Client: A tyrosine sits on a helix of this bacterial tetratricopeptide repeat protein, in a site that mixes aromatic rings with glutamates.

The target is: MERQDLVLLMEAGYVYMGMGRFDEAREVFEGISVLSPASEIPLVALGTVFFATKQFERAVAFYKKALALKGDSSFARAYLGEALLFKGKKSEGIKELEKASLLDPSGTAGEFARSLMEAVKNGFVPPTKESHA

The starting nanobody is: QVQLVETGGGLVQPGGSLKLSCAASGSIATLQKVGWYRQAPGKQRELVATMFLTGTAFSEDSVKGRFTISRDNAKNTVYLQMNSLKPEDTAVYYCNARALFDPDDEYWGQGTQVTVSS

Backbone model:
Amino acid sequence: MERQDLVLLMEAGYVYMGMGRFDEAREVFEGISVLSPASEIPLVALGTVFFATKQFERAVAFYKKALALKGDSSFARAYLGEALLFKGKKSEGIKELEKASLLDPSGTAGEFARSLMEAVKNGFVPPTKESHA
Amino acid sequence: QVQLVETGGGLVQPGGSLKLSCAASGSIATLQKVGWYRQAPGKQRELVATMFLTGTAFSEDSVKGRFTISRDNAKNTVYLQMNSLKPEDTAVYYCNARALFDPDDEYWGQGTQVTVSS
Repeated sequence: MERQDLVLLMEAGYVYMGMGRFDEAREVFEGISVLSPASEIPLVALGTVFFATKQFERAVAFYKKALALKGDSSFARAYLGEALLFKGKKSEGIKELEKASLLDPSGTAGEFARSLMEAVKNGFVPPTKESHA
Repeated sequence: QVQLVETGGGLVQPGGSLKLSCAASGSIATLQKVGWYRQAPGKQRELVATMFLTGTAFSEDSVKGRFTISRDNAKNTVYLQMNSLKPEDTAVYYCNARALFDPDDEYWGQGTQVTVSS
């Protein structure tokens, strides 16, 4: 699949997410993962769908699956760290955020990781309630 | 290329409220970060609030509990709800965004003036 087509399909999935149409977003990202089985990108996106629906254990599973394809994915590390924090695994979450920060010193995944670590330092406590679907 | 245009600024009394809007010329659904910055006369531009793709959002300590960032992807618009305004909130407020797929793509609006009369 060409990069231009991958980006367009990924954009469609994120538009569905933004509308709160999570089932449609998941179907799009699952389809992309079938079309591009070596890419970690749709797996990270699937993780964000489960995160948005408060299924943090499933989000963690998809982020780890993405890391199995690309161990130095700064987005997979950052979002894994976020999901671990929301699961109540603070120490594990901070470790992954630190890795993402080191992997991406100037990009947006690193920025996210550093912002979230700073918020935790200043007393941010994410809700730990999980939802099952 | 995304263009950002802020509206909703103006003159308000202390304790009042304003809601800023940032209209985007392209889709905001694929932006990793959207945020609001402000710059008071003679001061450096400072971050006010940020929202990331996952929906996780932060307000800086100086405005925590008073300012809330939000977005409406269907309208391609980012908002800043500003409550309990103080004279020290007087500044030009800028909308900012960073792309998900092109990390060097950062976009800034032209700014909107907020003045809180003392």

How do they meet?

Consultant: Every structure and outcome here is a computed prediction, untested by experiment. Numbering runs sequentially along each chain, without an antibody scheme. That tyrosine, target Tyr14, lies against Leu53 in the binder's CDR2 loop and Leu100 in CDR3. Elsewhere, binder Lys33 pairs with target Glu111, and binder Thr56 hydrogen-bonds to target Glu82. Each variant is compared with the incumbent, the best design so far.

Client: Suppose p.Phe52Thr, p.Leu53Val and p.Thr56Tyr were present in CDR2. Would the binder be poorer?

Consultant: Yes, far poorer in the prediction. No reliable pose emerges. Originally, binder Phe52 rests on target Phe112 and Ser115. Shrinking it and Leu53 might leave gaps, while tyrosine adds bulk at 56, but these effects cannot be separated.

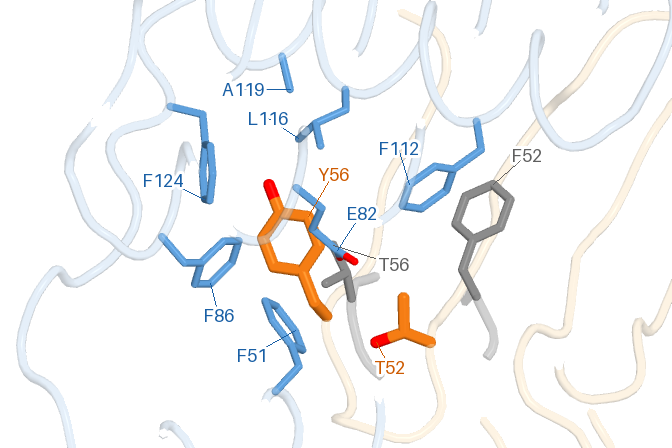
Substitutions p.Thr56Tyr and p.Phe52Thr near target Glu82 and Phe112, with old side chains gray, new ones orange and target residues blue. Only one of the repeated predictions is pictured each time, with dashes for its possible hydrogen bonds; some don't hold up in repeat predictions, and the text doesn't count them.

Client: What consequence does p.Thr56Tyr alone have?

Consultant: Predicted binding becomes much weaker, again without a dependable pose. Tyrosine keeps a hydroxyl but holds it much farther out, probably an awkward reach for target Glu82.

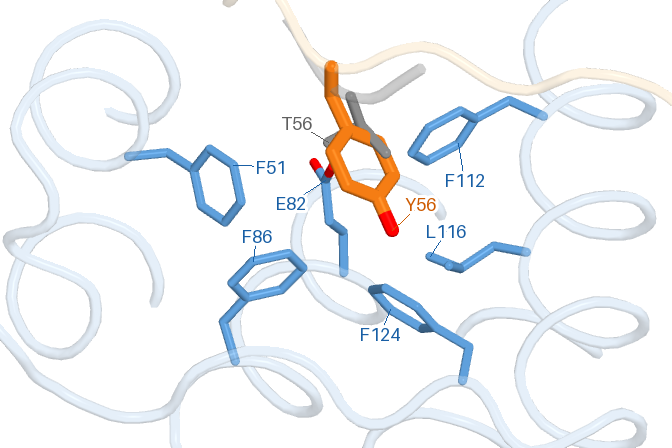
Substitution p.Thr56Tyr beside target Phe51, Glu82 and Phe86.

Client: Does p.Leu31Phe in CDR1 make a better binder?

Consultant: It does, according to the prediction, and this becomes the incumbent. Neither side chain touches the target consistently, so contacts don't explain the gain. The ring might support the loop's shape.

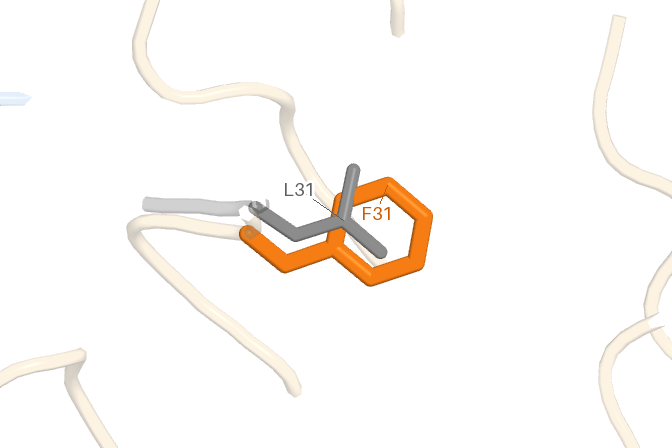
Substitution p.Leu31Phe, with no target residue close enough to draw.

Client: Would a CDR1 variant with p.Ser27Phe, p.Ala29Phe and p.Thr30Tyr bind better or worse than the incumbent?

Consultant: Neither; it is predicted to be about the same and is not kept. Binder Tyr30 lies against target Tyr14, Met17 and Gly18, where threonine met Glu11 and Tyr14. Binder position 29 gives up target Tyr14 and Val15, and Phe27 finds no lasting partner. The rings seem merely to exchange contacts.

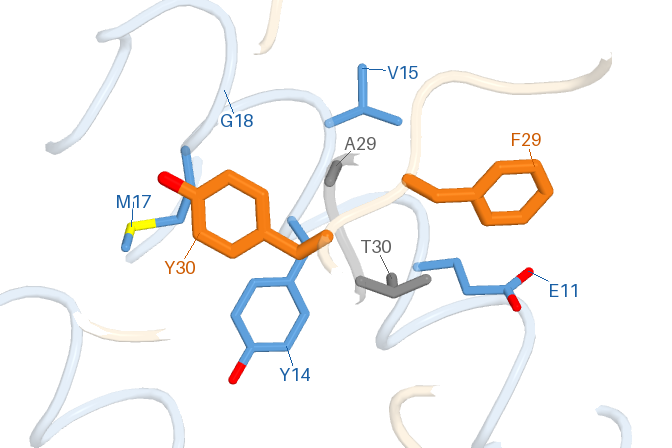
Substitutions p.Thr30Tyr and p.Ala29Phe near target Glu11, Tyr14 and Met17.

Client: Suppose someone swapped in p.Thr56Ser. Would that be an upgrade?

Consultant: Yes, a predicted upgrade, and it joins Phe31 in the incumbent. Serine keeps the hydrogen bond to target Glu82 and also touches Phe112. Binder framework residue Asn73 gains a hydrogen bond to the backbone of target Gly18, though some packing elsewhere is lost. Dropping a methyl group may let CDR2 settle more comfortably.

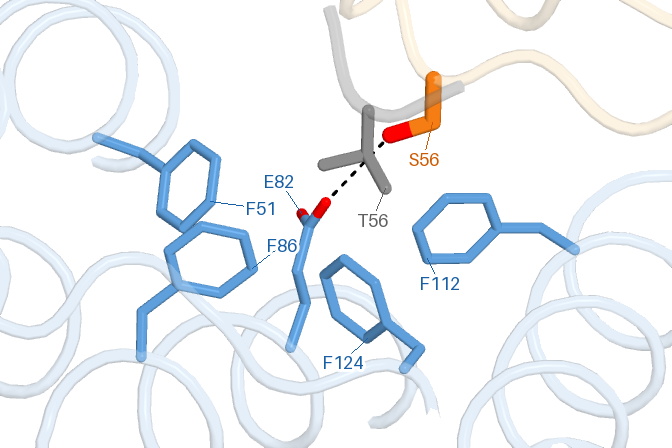
Substitution p.Thr56Ser beside target Glu82 and Phe112.

Client: Suppose p.Lys33Arg were present in CDR1. Would binding suffer?

Consultant: Yes, severely in the prediction, with no convincing pose. Lysine forms a salt bridge with target Glu111. Arginine keeps that positive charge, so the contacts offer no clear explanation.

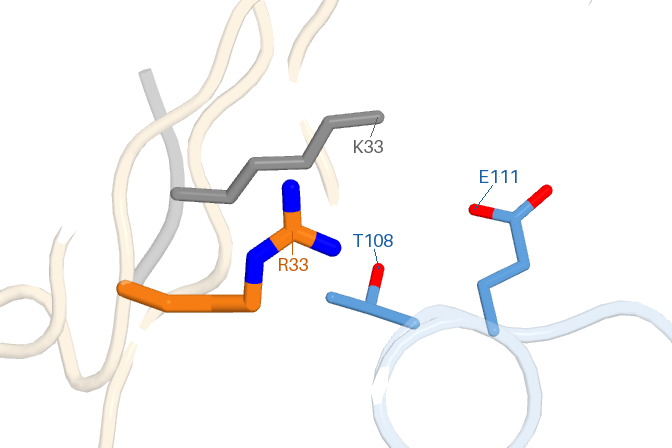
Substitution p.Lys33Arg near target Thr108 and Glu111.

Client: What does p.Thr30Val in CDR1 do to binding?

Consultant: Predicted binding is essentially unchanged, so the incumbent stays. Both similarly shaped side chains rest against target Glu11, suggesting that the hydroxyl contributes little.

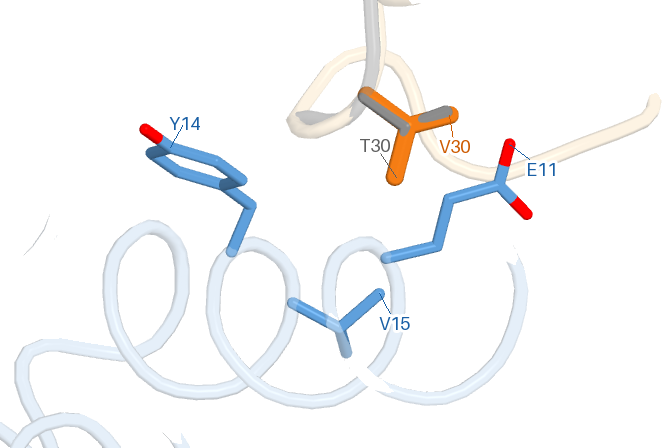
Substitution p.Thr30Val near target Glu11, Tyr14 and Val15.

Client: Do p.Ala29Leu, p.Ser56Thr and, in CDR3, p.Arg98Phe make a better binder?

Consultant: No, a far worse one, as modelled. Binder Leu29 and Phe98 lean on target Val15 and Thr108 respectively, which their predecessors only grazed, and Thr56 still bonds to Glu82. However, binder Thr30 leaves target Glu11, and binder Gln32 leaves Thr108. Restoring threonine undoes an earlier gain and removing arginine takes away a charge near an acidic surface, but neither can be assigned the whole loss.

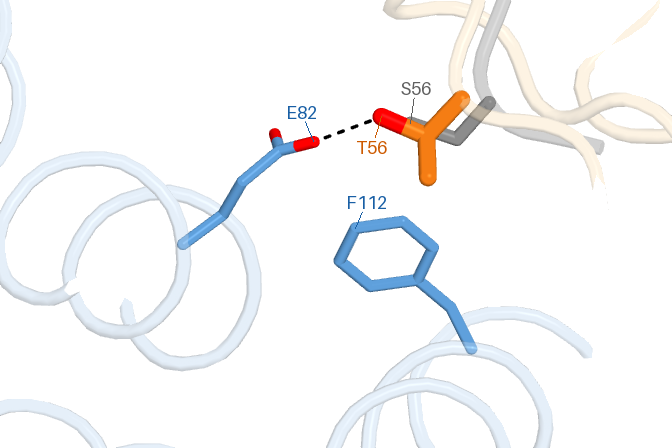
Substitution p.Ser56Thr beside target Glu82 and Phe112.

Client: Would a variant with p.Ser27His, p.Phe52Ile and p.Leu53Phe bind better or worse?

Consultant: Much worse than the incumbent, the prediction says, and its placement is uncertain. Binder Ser27 only brushes target Val15, whereas Phe52 covers Thr108, Glu111 and Phe112, and Leu53 meets Tyr14. A ring at 53 may be no replacement for one at 52, though no substitution is isolated.

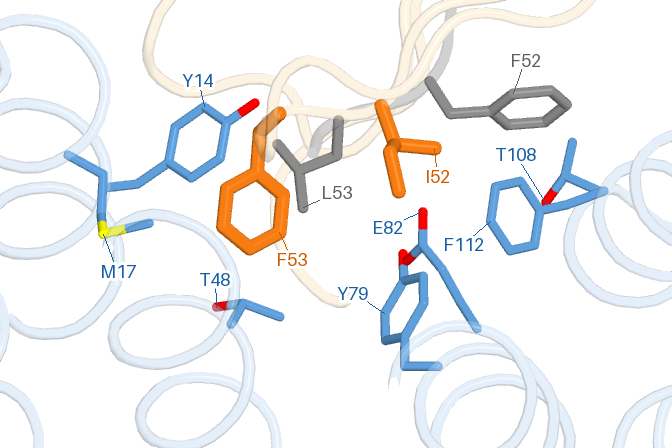
Substitutions p.Phe52Ile and p.Leu53Phe near target Tyr14, Thr108 and Phe112.

Client: Suppose someone swapped in p.Thr30Val, p.Lys33Arg and, in CDR3, p.Pro103Glu. Would that be an upgrade?

Consultant: Yes, a predicted upgrade, and all three enter the incumbent. Proline had no stable contact, but binder Glu103 lies against target Gly107 and Thr108, hydrogen-bonding to that threonine's backbone and side chain despite the like charge of target Asp104 nearby. Binder Arg33 keeps the Glu111 salt bridge and touches Thr108, to which binder Arg98 now hydrogen-bonds. Binder Val30 stays on target Glu11. Since valine alone was neutral and arginine alone harmful, Glu103 plausibly helps accommodate the arginine, but only the combination is shown to help.

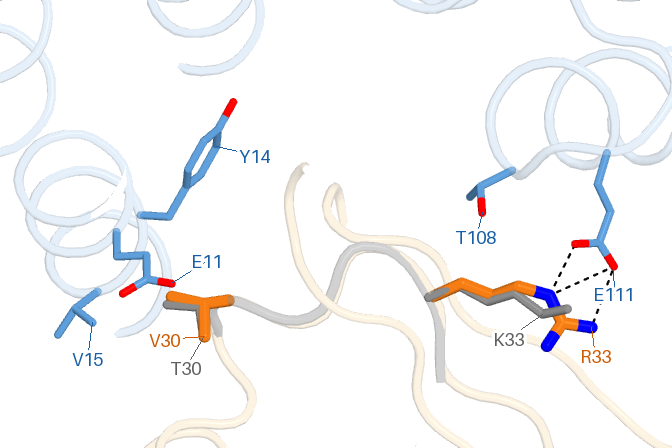
Substitutions p.Lys33Arg and p.Thr30Val near target Glu11, Thr108 and Glu111.

Client: Suppose p.Arg33Tyr were present. Would the binder be poorer?

Consultant: Yes, far poorer in the prediction, with no trustworthy pose. A rigid, neutral ring cannot reproduce arginine's salt bridge to target Glu111.

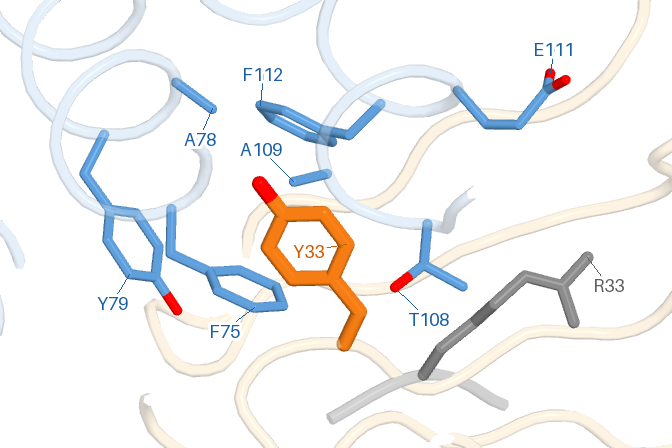
Substitution p.Arg33Tyr near target Phe75, Thr108 and Glu111.

Client: What consequence does p.Arg33Asn have?

Consultant: Predicted binding becomes much weaker, and the pose is unresolved. Asparagine is polar but short and uncharged. Target Glu111 appears to favor a long, positive partner, although the lone p.Lys33Arg variant shows that this is not sufficient.

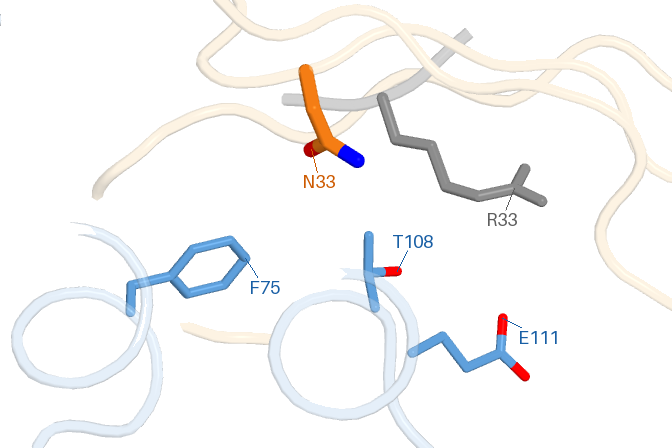
Substitution p.Arg33Asn near target Phe75, Thr108 and Glu111.

Client: Do p.Val30Arg, p.Gln32Ala and p.Phe52Gln improve the binder?

Consultant: No, it is predicted to be far worse, without a credible pose. Arginine might seem suited to target Glu11, but alanine removes most of a CDR1 side chain resting on target Phe75 and Thr108, and glutamine replaces the ring against Phe112. Lost packing is a plausible cause, with the blame undivided.

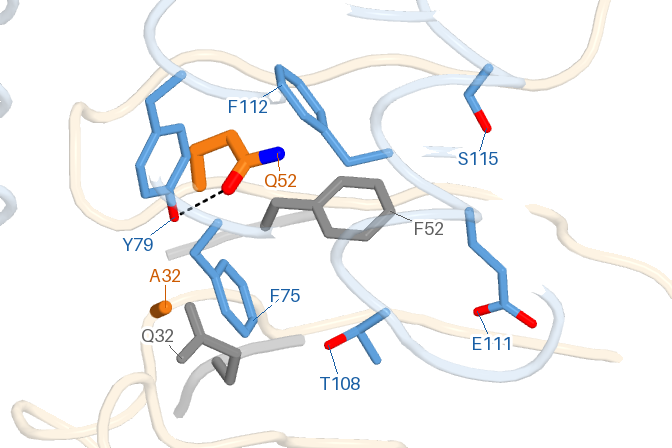
Substitutions p.Phe52Gln and p.Gln32Ala near target Phe75, Thr108 and Phe112.

Client: Would a variant with p.Leu53Val, p.Ser56Tyr and p.Arg98Asn bind better or worse?

Consultant: Much worse in the prediction, and the binder shifts. Binder Val53 touches target Tyr14 and Met17, and Tyr56 manages a hydrogen bond to Glu82 but leaves Phe112. Binder Asn98 merely skims target Phe75, lacking arginine's links to Thr108 and Glu111. A new salt bridge from binder Asp102 to target Arg3 apparently cannot compensate.

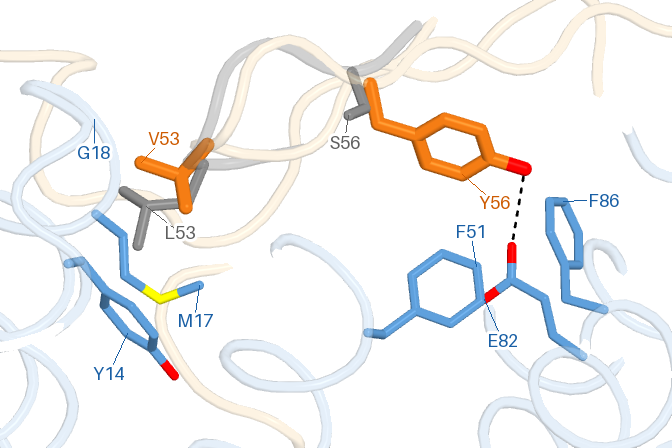
Substitutions p.Ser56Tyr and p.Leu53Val near target Tyr14, Met17 and Glu82, with the old binder laid onto the new pose.

Client: Suppose someone swapped in p.Phe58Tyr in CDR2. Would that be an upgrade?

Consultant: No, a large predicted downgrade, with no reliable pose. Phenylalanine lies along target Ser115, Leu116 and Ala119. An added hydroxyl may crowd that largely nonpolar patch or be buried without a partner.

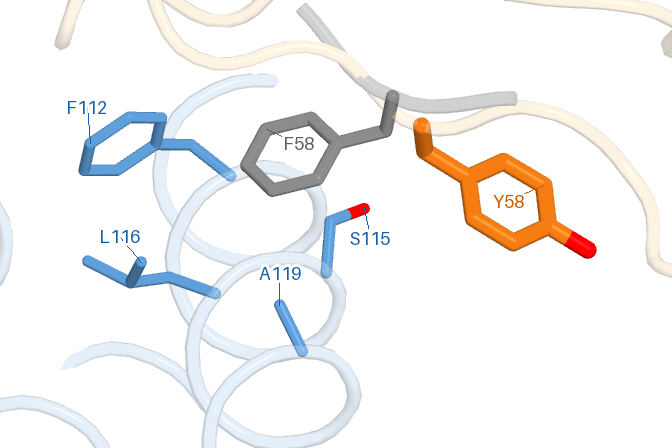
Substitution p.Phe58Tyr near target Ser115, Leu116 and Ala119, overlaid on the earlier pose.

Client: Suppose p.Phe58Leu were present. Would binding suffer?

Consultant: Yes, greatly, as computed. Leucine retains only target Leu116. The pose moves, binder Arg33 and Phe52 both lose target Thr108, and Phe52 also loses Glu111. Hydrophobicity alone seems insufficient, as the flat ring probably helps position the binder.

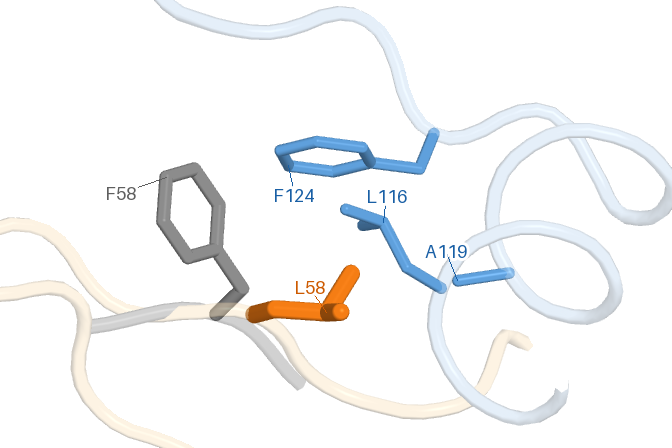
Substitution p.Phe58Leu near target Leu116 and Ala119, with the old binder laid onto the new pose.

Client: What consequence do p.Phe52Trp, p.Phe58Leu and p.Phe101Asp have?

Consultant: Predicted binding becomes much weaker, with no settled pose. Leucine at 58 was already damaging alone. In CDR3, Phe101 rests on target Val7, Met10 and Ile41, an unpromising setting for aspartate, and its backbone bonds to target Arg3. Tryptophan at 52 cannot be judged separately.

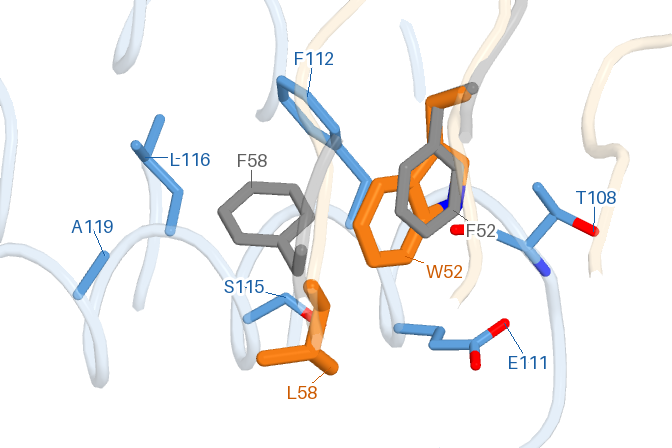
Substitutions p.Phe52Trp and p.Phe58Leu near target Phe112 and Leu116, overlaid on the earlier pose.

Client: Does p.Thr54Asn in CDR2 make a better binder?

Consultant: No, a far worse one in the prediction, and its placement is unreliable. Threonine nestles against target Thr48 and Tyr79, where asparagine's longer, more polar amide may fit poorly.

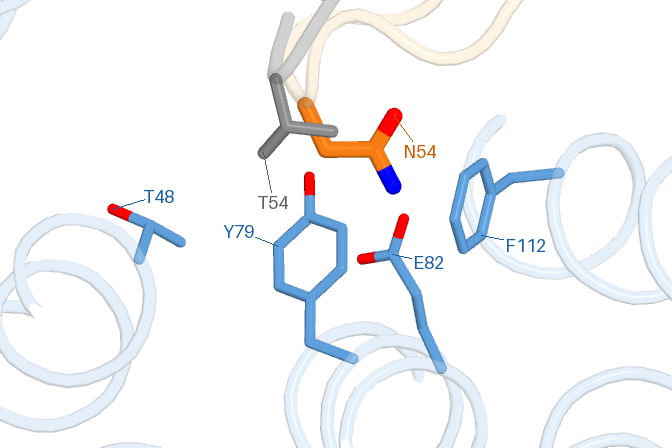
Substitution p.Thr54Asn near target Thr48 and Tyr79, overlaid on the earlier pose.

Client: Which design is best overall?

Consultant: The incumbent carrying p.Thr30Val, p.Leu31Phe, p.Lys33Arg, p.Thr56Ser and p.Pro103Glu. It is predicted to bind far better than the starting design, with a confidently modelled interface.

Its sequence is: QVQLVETGGGLVQPGGSLKLSCAASGSIAVFQRVGWYRQAPGKQRELVATMFLTGSAFSEDSVKGRFTISRDNAKNTVYLQMNSLKPEDTAVYYCNARALFDEDDEYWGQGTQVTVSS

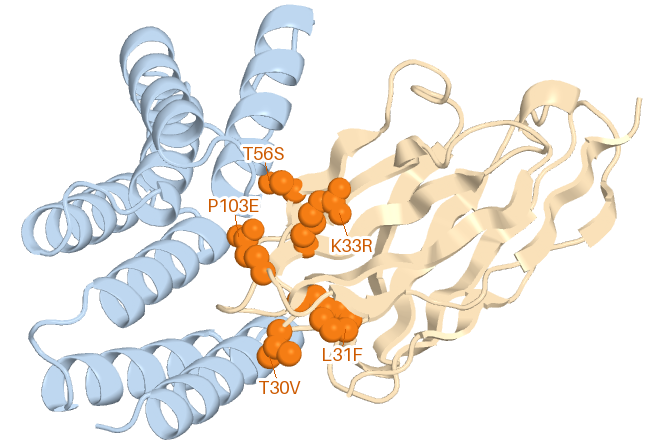
The whole final complex, with the target pale blue, the binder pale orange and side chains that differ from the start as orange spheres.

Client: What does this target want from a binder?

Consultant: The predictions favor a compact CDR2: serine at binder position 56 for target Glu82, threonine at 54 against Thr48 and Tyr79, and phenylalanine at 58 along Ser115, Leu116 and Ala119. They also favor phenylalanine at 31, away from the contact surface.

Around target Thr108 and Glu111, they favor a long, positive side chain at binder position 33, with arginine succeeding only alongside Val30 and Glu103. Binder Gln32, Phe52, Leu53, Arg98 and Phe101 also carry the interface and look worth keeping, though they were changed only in groups. Position 30 accepts threonine or valine.

The predictions argue against tyrosine at binder position 56, tyrosine or asparagine at 33, asparagine at 54, and tyrosine or leucine at 58. Even a conservative substitution can be costly here, and its effect can depend on what changes with it.